Reading a three-helix minibinder against a cupin domain, one substitution at a time

The target is a cupin domain-containing protein from Methylobacterium; cupins are a large family built around a small β-barrel. The binder is a 66-residue minibinder made of three helices. Every structure described here is a computed model, and the direction of each binding change is likewise a computed prediction that no measurement has confirmed.

The target chain reads: MNVLDHARQDVEAWREGVDTRMRVSALTNAHQLCIFEQFCAPGLGAPVHIHAVEEVLEVMEGQAEITLGDESRVVTADQSVVIPAGMRHGFRNIGTGILKVRATLAAAIFEASYDGRGEVSRRYTPP

The site on the target combines strand residues with the loops beside them. The strands supply E111, A112, E119, V120 and R122. The loops supply I50, H51 and A52, the stretch from P84 to R88, A107 to I109, and also S113, G118 and T125. The surface is therefore mixed: greasy patches of alanine, isoleucine and valine, a few charges, and a loop with exposed backbone.

The starting binder reads: SLEREVRNAEERLETLEELIDEMENGENAEEYRTGEGAYVLRLYQRGYRRTERERERLVRELEAAR

Backbone model:
């Protein structure tokens, strides 16, 4: 049994004012899921994008405006949104402190397409 | 509504189809032929097929509700 100690995992800069901890992925011997957390400064988050797979986006702390298609909602701690494969979505921190979200993707790596562009961003792929 | 859900699924299919076409036939198609690129293409192809099944289910539910 491999037990993952998330307290020992690095937090890495993702984009300006957004840090990420990859908790579970192909790099930690997952084959079907990945789970990561993001820590977002006020006003920041994720621009509109899509995934090939279903995502569960959970707000762990703070307040987010989550956009899904043409619809936007305020989402707070202990609430989640299910994001269908191929559906445009994004979020931003609308609070005054750090927004903490946790995302689960139905793939063992992170992948995303921004603005429907052909090149797909990929992270945490095995060597 | 079920009608909105069908439209959403159709828009998702269009988005996924365009990305698959770009991966198969676009300027960077070689990146998607082997290795991790091929894995990503397979994720998109599977996502498309699952979304097709979802749309079909929603259409049946919509027809049953009439």
């Amino acid at each position: 049994m491999n037990v993952l100690d998330h307290a020992r995992q690095d937090v890495e800069a993702w984009r300006e004012g957004v840090d990420t901890r990859m908790r579970v992925s192909a790099l930690t011997n997952a084959h079907q899921l990945c789970i990561f957390e993001q820590f977002c400064a006020p006003g920041l988050g994720a621009p509109v994008h899509i995934h090939a797979v279903e995502e569960v986006l959970e707000v762990m702390e703070g307040q987010a405006e989550i956009t899904l298609g043409d619809e936007s909602r305020v989402v707070t701690a202990d609430q989640s949104v299910v994001i269908p494969a191929g559906m445009r979505h994004g979020f931003r921190n609308i609070g005054t402190g750090i927004l903490k979200v946790r995302a689960t993707l139905a793939a063992a790596i992170f992948e995303a397409s921004y603005d429907g562009r052909g090149e797909v961003s990929r992270r945490y792929t095995p060597p | 509504s079920l009608e909105r859900e069908v439209r959403n699924a159709e828009e998702r299919l269009e988005t996924l189809e365009e990305l698959i076409d770009e991966m198969e036939n676009g300027e960077n198609a070689e990146e998607y032929r082997t290795g991790e690129g091929a894995y990503v293409l397979r994720l998109y192809q599977r996502g498309y097929r699952r979304t097709e099944r979802e749309r079909e289910r929603l259409v049946r539910e919509l027809e049953a509700a009439r």

In the starting model, helix 1 of the binder lies along the target's P84–R88 loop and reaches I50 and S113. Its R12 packs against P84, G86 and M87 and hydrogen-bonds the backbone of A85. Helix 2 brings E31 and Y32 to the strand residues E119, V120 and R122. Helix 3 places Y39, V40, L43 and Y44 over the greasy part of the site, with E36 near T125. Each trial below is compared with the incumbent, the best design up to that point.

Trial 1. The substitutions are T15Q/E36S. In the incumbent, here the starting design, binder T15 on helix 1 packs on target I50, while E36 on helix 3 packs on T125 and hydrogen-bonds it. The prediction puts the double variant about level with the incumbent, which stays. Q15 now packs on R88 instead of I50, and S36 hydrogen-bonds R122 while still touching T125. Binder R4 gains a salt bridge with D70, but Y44 loses its packing on I50. Gains and losses may roughly cancel, though the pair cannot show what either change does alone.

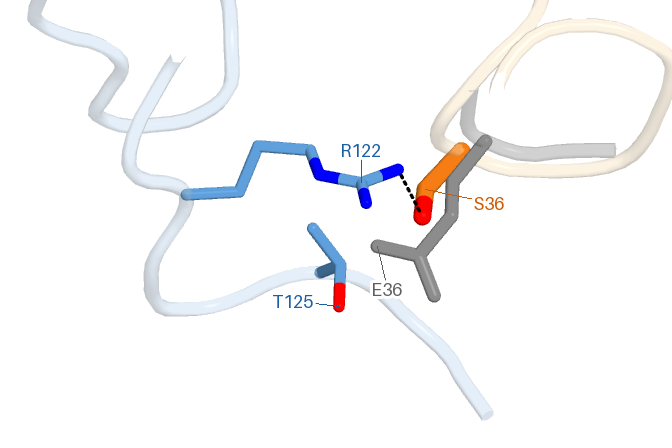
E36S on the binder, near target residues R122 and T125, with the old side chain in gray, the new one in orange and the target's residues in blue. Here and below, any dashes link polar atoms that lie close in one sampled model; the text follows the consensus of the predictions, so the two can differ.

Trial 2. The substitution is Y39W, on helix 3. Y39 packs on target I109, next to A107 and A108. Computed binding goes down, and the incumbent stays. W39 still packs on I109, so the contacts alone do not explain the loss. One possibility is that the larger ring fits less comfortably in a space that already suits tyrosine.

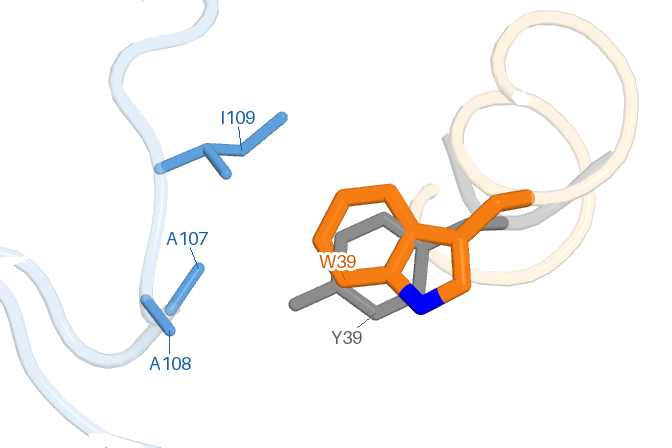
Y39W on the binder, near target residues A107, A108 and I109.

Trial 3. The substitution is G47M, towards the far end of the interface on helix 3. G47 has no side chain and only grazes target A52. The variant is predicted to impair binding by a large margin, so the incumbent stays. The model no longer settles on a reliable placement of the binder, which leaves no new contacts to interpret. A likely reason is size: methionine needs room where glycine needed almost none.

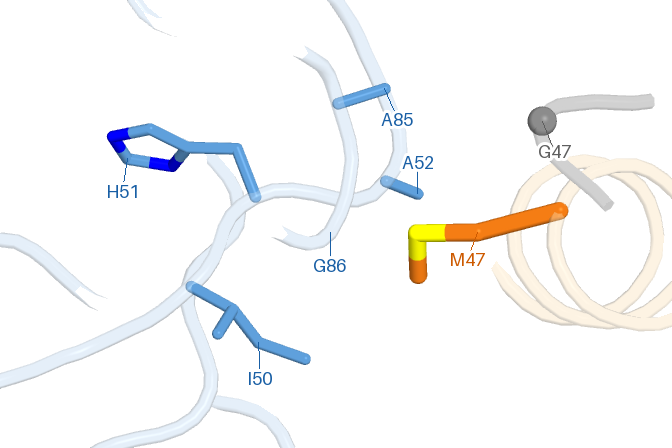
G47M on the binder, near target residues I50, H51, A52, A85 and G86.

Trial 4. The substitutions are M23Q/Y44W. M23, on helix 1, makes only slight contact with target V120. Y44, on helix 3, packs on I50, A52, E111 and V120 and hydrogen-bonds E111. The pair comes out far behind in the prediction, and the incumbent is kept. Yet Q23 packs on V120, and W44 keeps the old contacts, including the hydrogen bond, while adding H51 and S113. Elsewhere, binder E31 loses its salt bridge with R122. These contacts do not account for so large a drop, and the two substitutions cannot be separated.

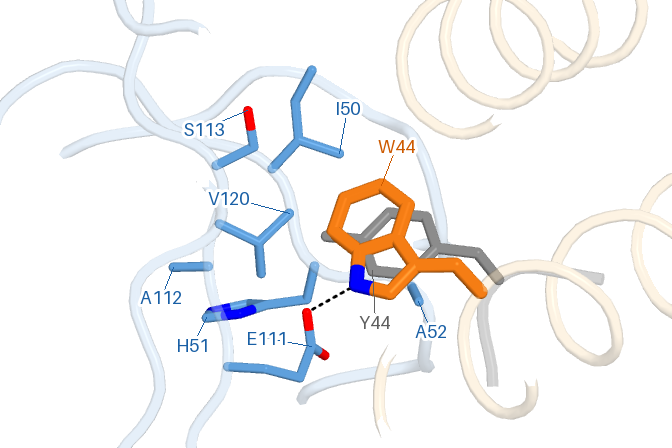
Y44W on the binder, near target residues I50, H51, A52, E111, A112, S113 and V120.

Trial 5. The substitutions are Y39K/L43N, both on helix 3. Y39 packs on target I109 and L43 on A107, so together they cover a greasy patch. The double variant is predicted to weaken binding greatly, and the incumbent stays. The model finds no dependable binding arrangement for it. The probable reason is polarity: a charged lysine and a polar asparagine replace two side chains that sat against alanine and isoleucine. Which one matters more is not shown.

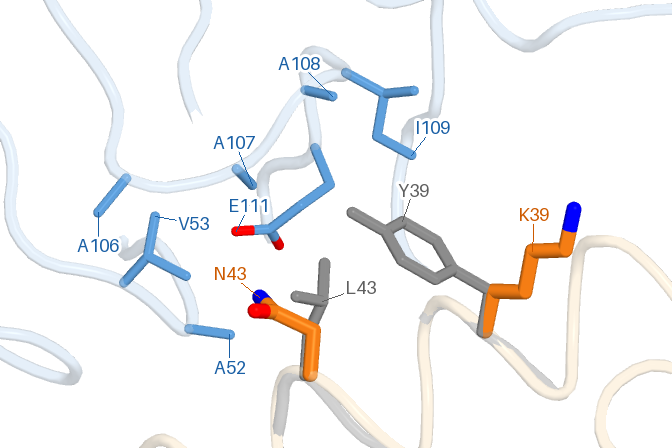
Y39K and L43N on the binder, laid onto the earlier design's pose, near target residues A52, V53, A106, A107, A108, I109 and E111.

Trial 6. The substitution is E36L, on helix 3. E36 packs on target T125 and hydrogen-bonds it. Binding is predicted to be essentially unchanged, and the incumbent stays. L36 packs on both R122 and T125. Its added packing may make up for the lost hydrogen bond, which would mean that this position does not depend on a charge.

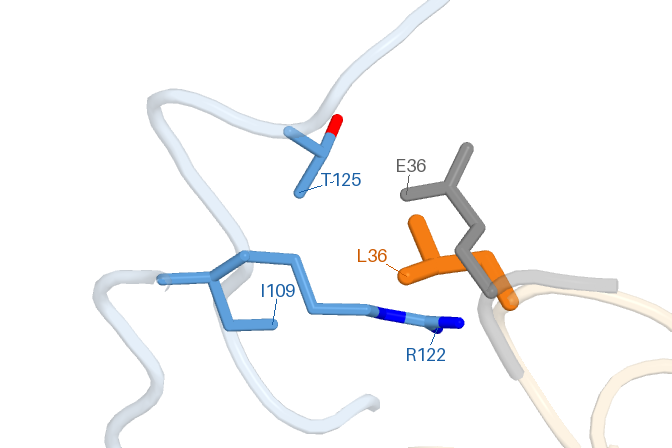
E36L on the binder, near target residues I109, R122 and T125.

Trial 7. The substitutions are Y32M/E36R. Y32, on helix 2, hydrogen-bonds the backbone of target V120; E36 packs on T125 and hydrogen-bonds it. Computed binding goes down sharply, leaving the incumbent in place. M32 makes only passing contact with R122, while R36 packs on T125 and hydrogen-bonds the backbone of P126. Methionine cannot replace the tyrosine's hydrogen bond, which may be part of the cost, but the pair leaves the shares unresolved.

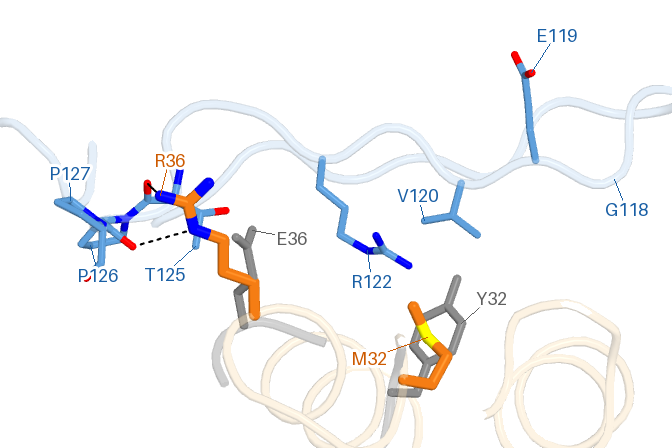
Y32M and E36R on the binder, near target residues G118, E119, V120, R122, T125, P126 and P127.

Trial 8. The substitution is R12Q, in the middle of helix 1. R12 packs on target P84, G86 and M87 and hydrogen-bonds the backbone of A85. The variant falls far behind in the prediction, and the incumbent stays. With Q12, the model cannot place the binder with any confidence. Glutamine is shorter and uncharged, so it probably cannot cover the same loop and reach its backbone as well.

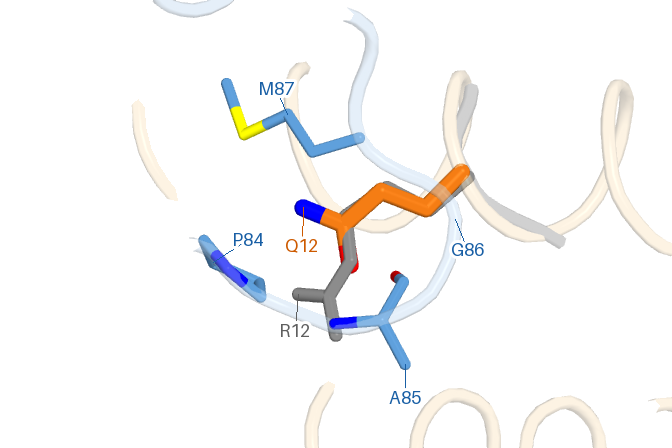
R12Q on the binder, near target residues P84, A85, G86 and M87.

Trial 9. The substitution is L19T, on helix 1. L19 packs on target I50 and S113. The variant is predicted to improve binding, so L19T is carried forward and becomes the new incumbent. T19 touches I50 and S113 only lightly, while binder Y44 now also packs on H51. The direct contacts shrink, so they do not explain the gain. The smaller side chain may let its neighbors settle better, but that is only a guess.

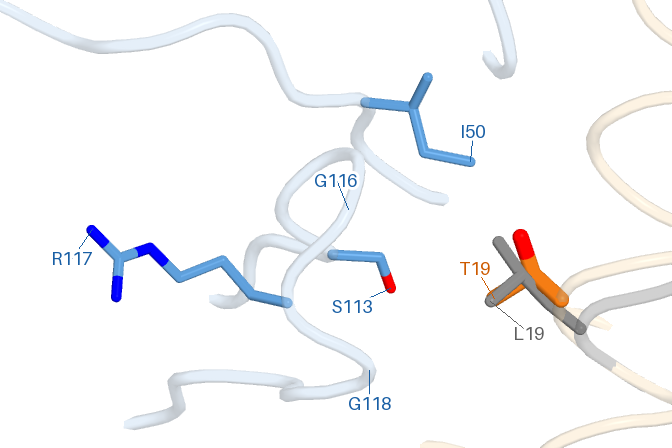
L19T on the binder, near target residues I50, S113, G116, R117 and G118.

Trial 10. The substitutions are T15N/E22M, both on helix 1. T15 packs on target I50, and E22 has no lasting contact with the target. This pair comes out ahead in the prediction, and both changes join L19T in the new incumbent. N15 keeps I50, adds R88 and hydrogen-bonds the backbone of G86. M22 packs on G118 and E119, and T19 now hydrogen-bonds S113. The added contacts fit the gain, with a polar side chain meeting loop backbone and a greasy one filling an idle position, but neither substitution can claim the credit alone.

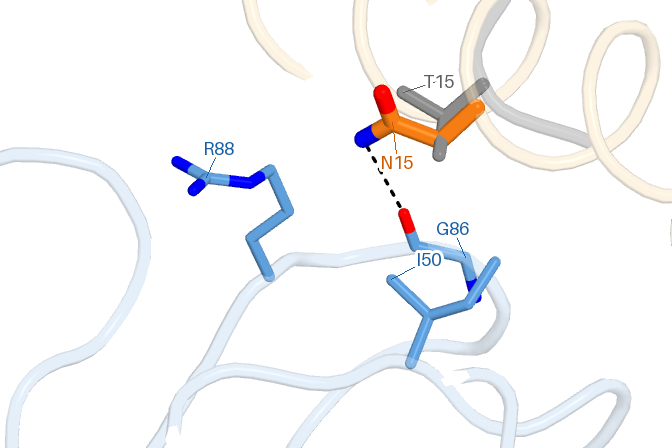
T15N on the binder, near target residues I50, G86 and R88.

Trial 11. The substitution is R4E, near the start of helix 1. R4 bridged target E71 in the starting model but has no steady contact in the incumbent. Predicted binding is about the same, and the incumbent stays. E4 makes no steady contact either. Reversing a charge that touches nothing would be expected to matter little.

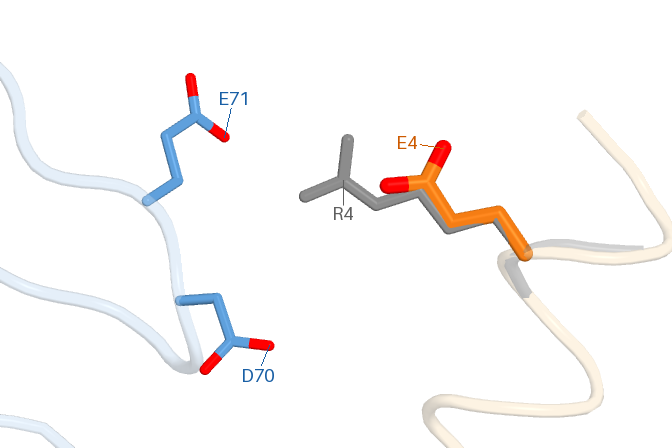
R4E on the binder, near target residues D70 and E71.

Trial 12. The substitution is N8H, one helical turn further along. N8 packs on target M87. The prediction barely separates the two designs, so the incumbent is retained. H8 packs on M87 as well. Since the contact survives, the position seems to tolerate either polar side chain.

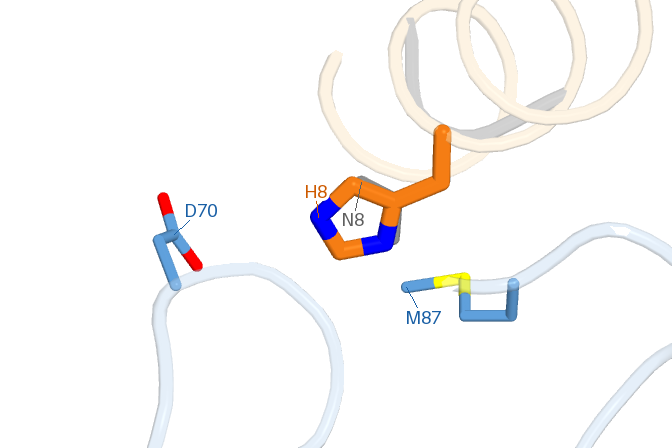
N8H on the binder, near target residues D70 and M87.

Trial 13. The substitution is Y32E, on helix 2. In the incumbent, Y32 hydrogen-bonds both the backbone of target V120 and R122. The variant is predicted to weaken binding, and the incumbent stays. E32 forms a salt bridge with R122 but loses the bond to V120. Binder E36 gains a hydrogen bond to T125, and Y44 gives up its packing on I50. The new opposite-charge pairing apparently does not repay what the tyrosine provided.

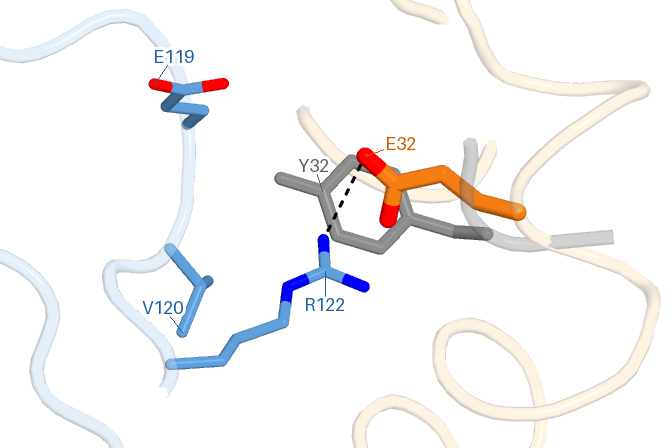
Y32E on the binder, near target residues E119, V120 and R122.

Trial 14. The substitutions are E22's replacement changed again, M22L, together with L43M. M22 packs on target G118 and E119; L43 packs on A107. The outcome is predicted to be level, and the incumbent stays. L22 keeps both of its predecessor's contacts, while M43 shifts to I109 and E111. All four side chains are greasy and similar in size, which may be why the exchange costs little.

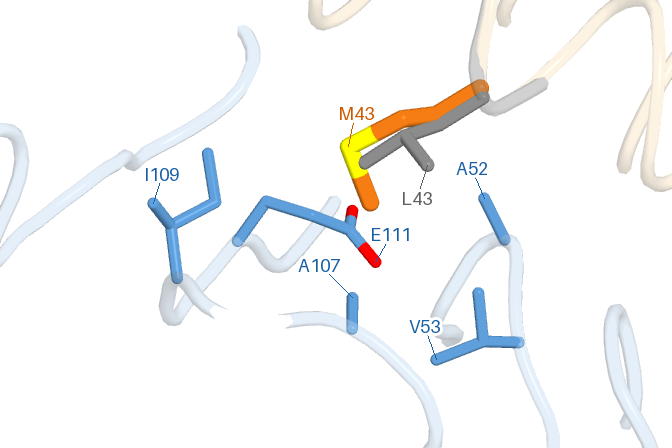
L43M on the binder, near target residues A52, V53, A107, I109 and E111.

Trial 15. The substitutions are R12M/L43K. R12 packs on target P84, G86 and M87 and hydrogen-bonds the backbone of A85; L43 packs on A107. The pair is predicted to impair binding severely, so the incumbent stays. M12 keeps the packing but not the hydrogen bond, and K43 only skims A52, V53, A106 and A107. Losing a polar bond at one position and putting a charge on a greasy patch at the other could both contribute; the trial does not divide the blame.

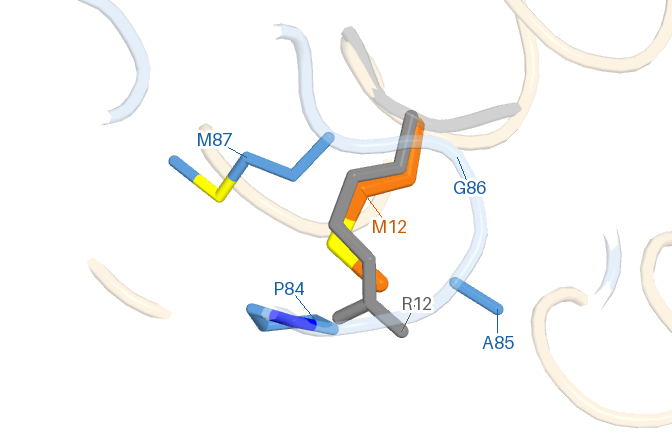
R12M on the binder, near target residues P84, A85, G86 and M87.

Trial 16. The substitution is R4D. R4 has no steady target contact in the incumbent. Binding is again computed to be much the same, and the incumbent stays. D4 has no steady contact either, so the likely reading is that this end of helix 1 lies outside the working interface.

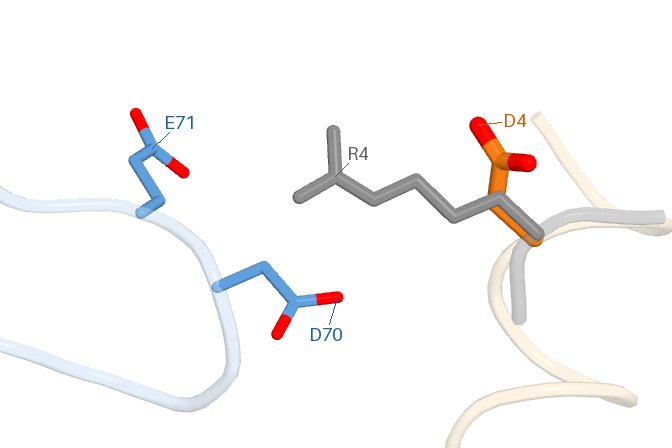
R4D on the binder, near target residues D70 and E71.

Trial 17. The substitutions are E36K/Y44M, both on helix 3. In the incumbent, E36 forms a salt bridge with target R122 and packs on T125. Y44 packs on I50, H51, A52, E111 and V120 and hydrogen-bonds E111. The double variant comes out behind in the prediction, and the incumbent stays. K36 packs on T125 and P127, and M44 retains only A52 and V120. The hydrogen bonds from T19 to S113 and from Y32 to R122 also disappear. Methionine has neither the ring nor the hydroxyl of tyrosine, a plausible part of the loss, though the lysine may share in it.

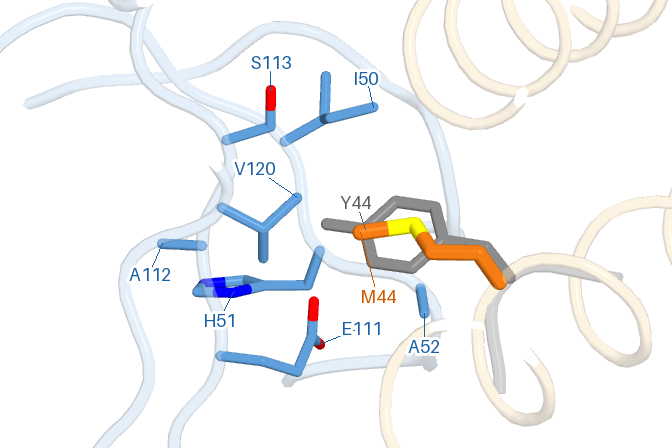
Y44M on the binder, near target residues I50, H51, A52, E111, A112, S113 and V120.

Trial 18. The substitution is Y32I. Y32 hydrogen-bonds the backbone of target V120 and also R122. Computed binding goes down, and the incumbent stays. I32 has no steady contact with the target, although binder E36 gains a hydrogen bond to T125. Isoleucine's side chain cannot hydrogen-bond, so it probably leaves the tyrosine's role unfilled.

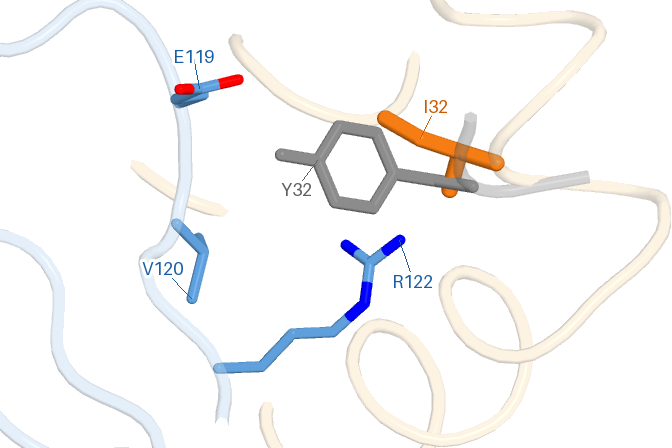
Y32I on the binder, near target residues E119, V120 and R122.

Trial 19. The substitution is Y32R, which starts from the same two hydrogen bonds. This variant, too, is predicted to weaken binding, and the incumbent stays. R32 hydrogen-bonds the backbone of G118 and packs on E119, but binder E31 loses its salt bridge with R122. The positive charge finds partners, yet it also sits near the target's own R122, which may unsettle that corner.

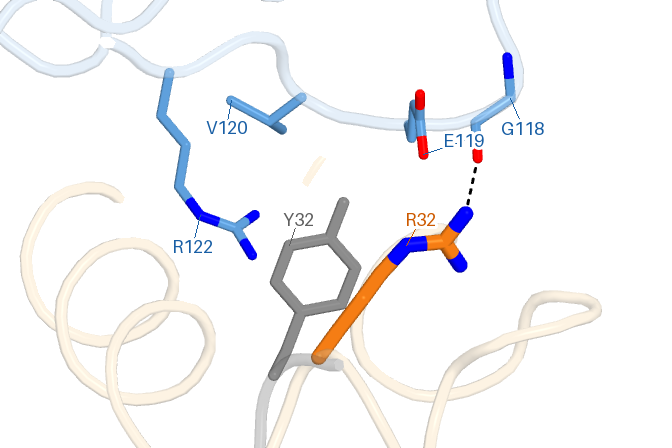
Y32R on the binder, near target residues G118, E119, V120 and R122.

The best design overall is the incumbent set in trial 10, which differs from the start by T15N/L19T/E22M. It is predicted to bind far better than the starting design. Its sequence reads: SLEREVRNAEERLENLEETIDMMENGENAEEYRTGEGAYVLRLYQRGYRRTERERERLVRELEAAR

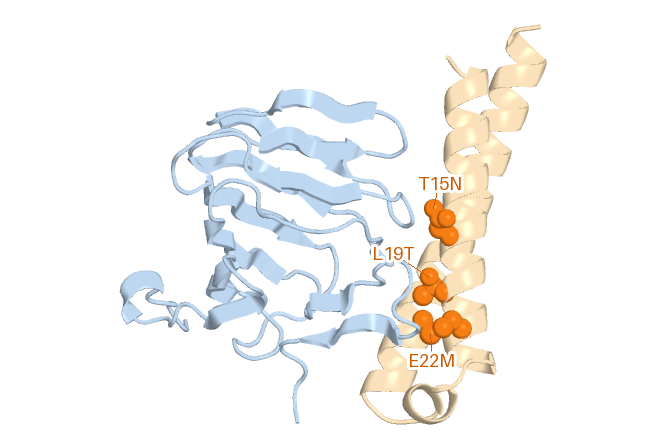
The whole final complex, with the target in pale blue, the binder in pale orange and the side chains that differ from the start as orange spheres.

What does this target want from a binder? On helix 1, the predictions favor keeping R12, whose long, charged side chain covers P84, G86 and M87 and reaches the backbone of A85. Glutamine there is predicted to cost a great deal, and methionine does poorly in a pair. Nearby, a small polar side chain at 15 and a greasy one at 22 are favored together, and threonine is favored over leucine at 19, for reasons the contacts leave unclear.

On helix 2, the predictions favor tyrosine at 32. Glutamate, isoleucine and arginine each come out behind on their own, methionine does so in a pair, and none of them keeps the hydrogen bond to the backbone of V120.

On helix 3, the surface around A107 and I109 calls for greasy or aromatic side chains. Tyrosine is favored over tryptophan at 39, and position 43 appears to accept leucine or methionine, while the variants carrying asparagine or lysine there fall far behind, always with a second change present. Y44 is best left alone on present evidence, though both of its replacements were tested in pairs. Position 36 tolerates leucine, and apparently serine; lysine and arginine appear only in losing pairs, so a positive charge near R122 is a doubtful choice. Bulk at G47 is best avoided. Positions 4 and 8 carry little of the predicted interface and leave room for other needs.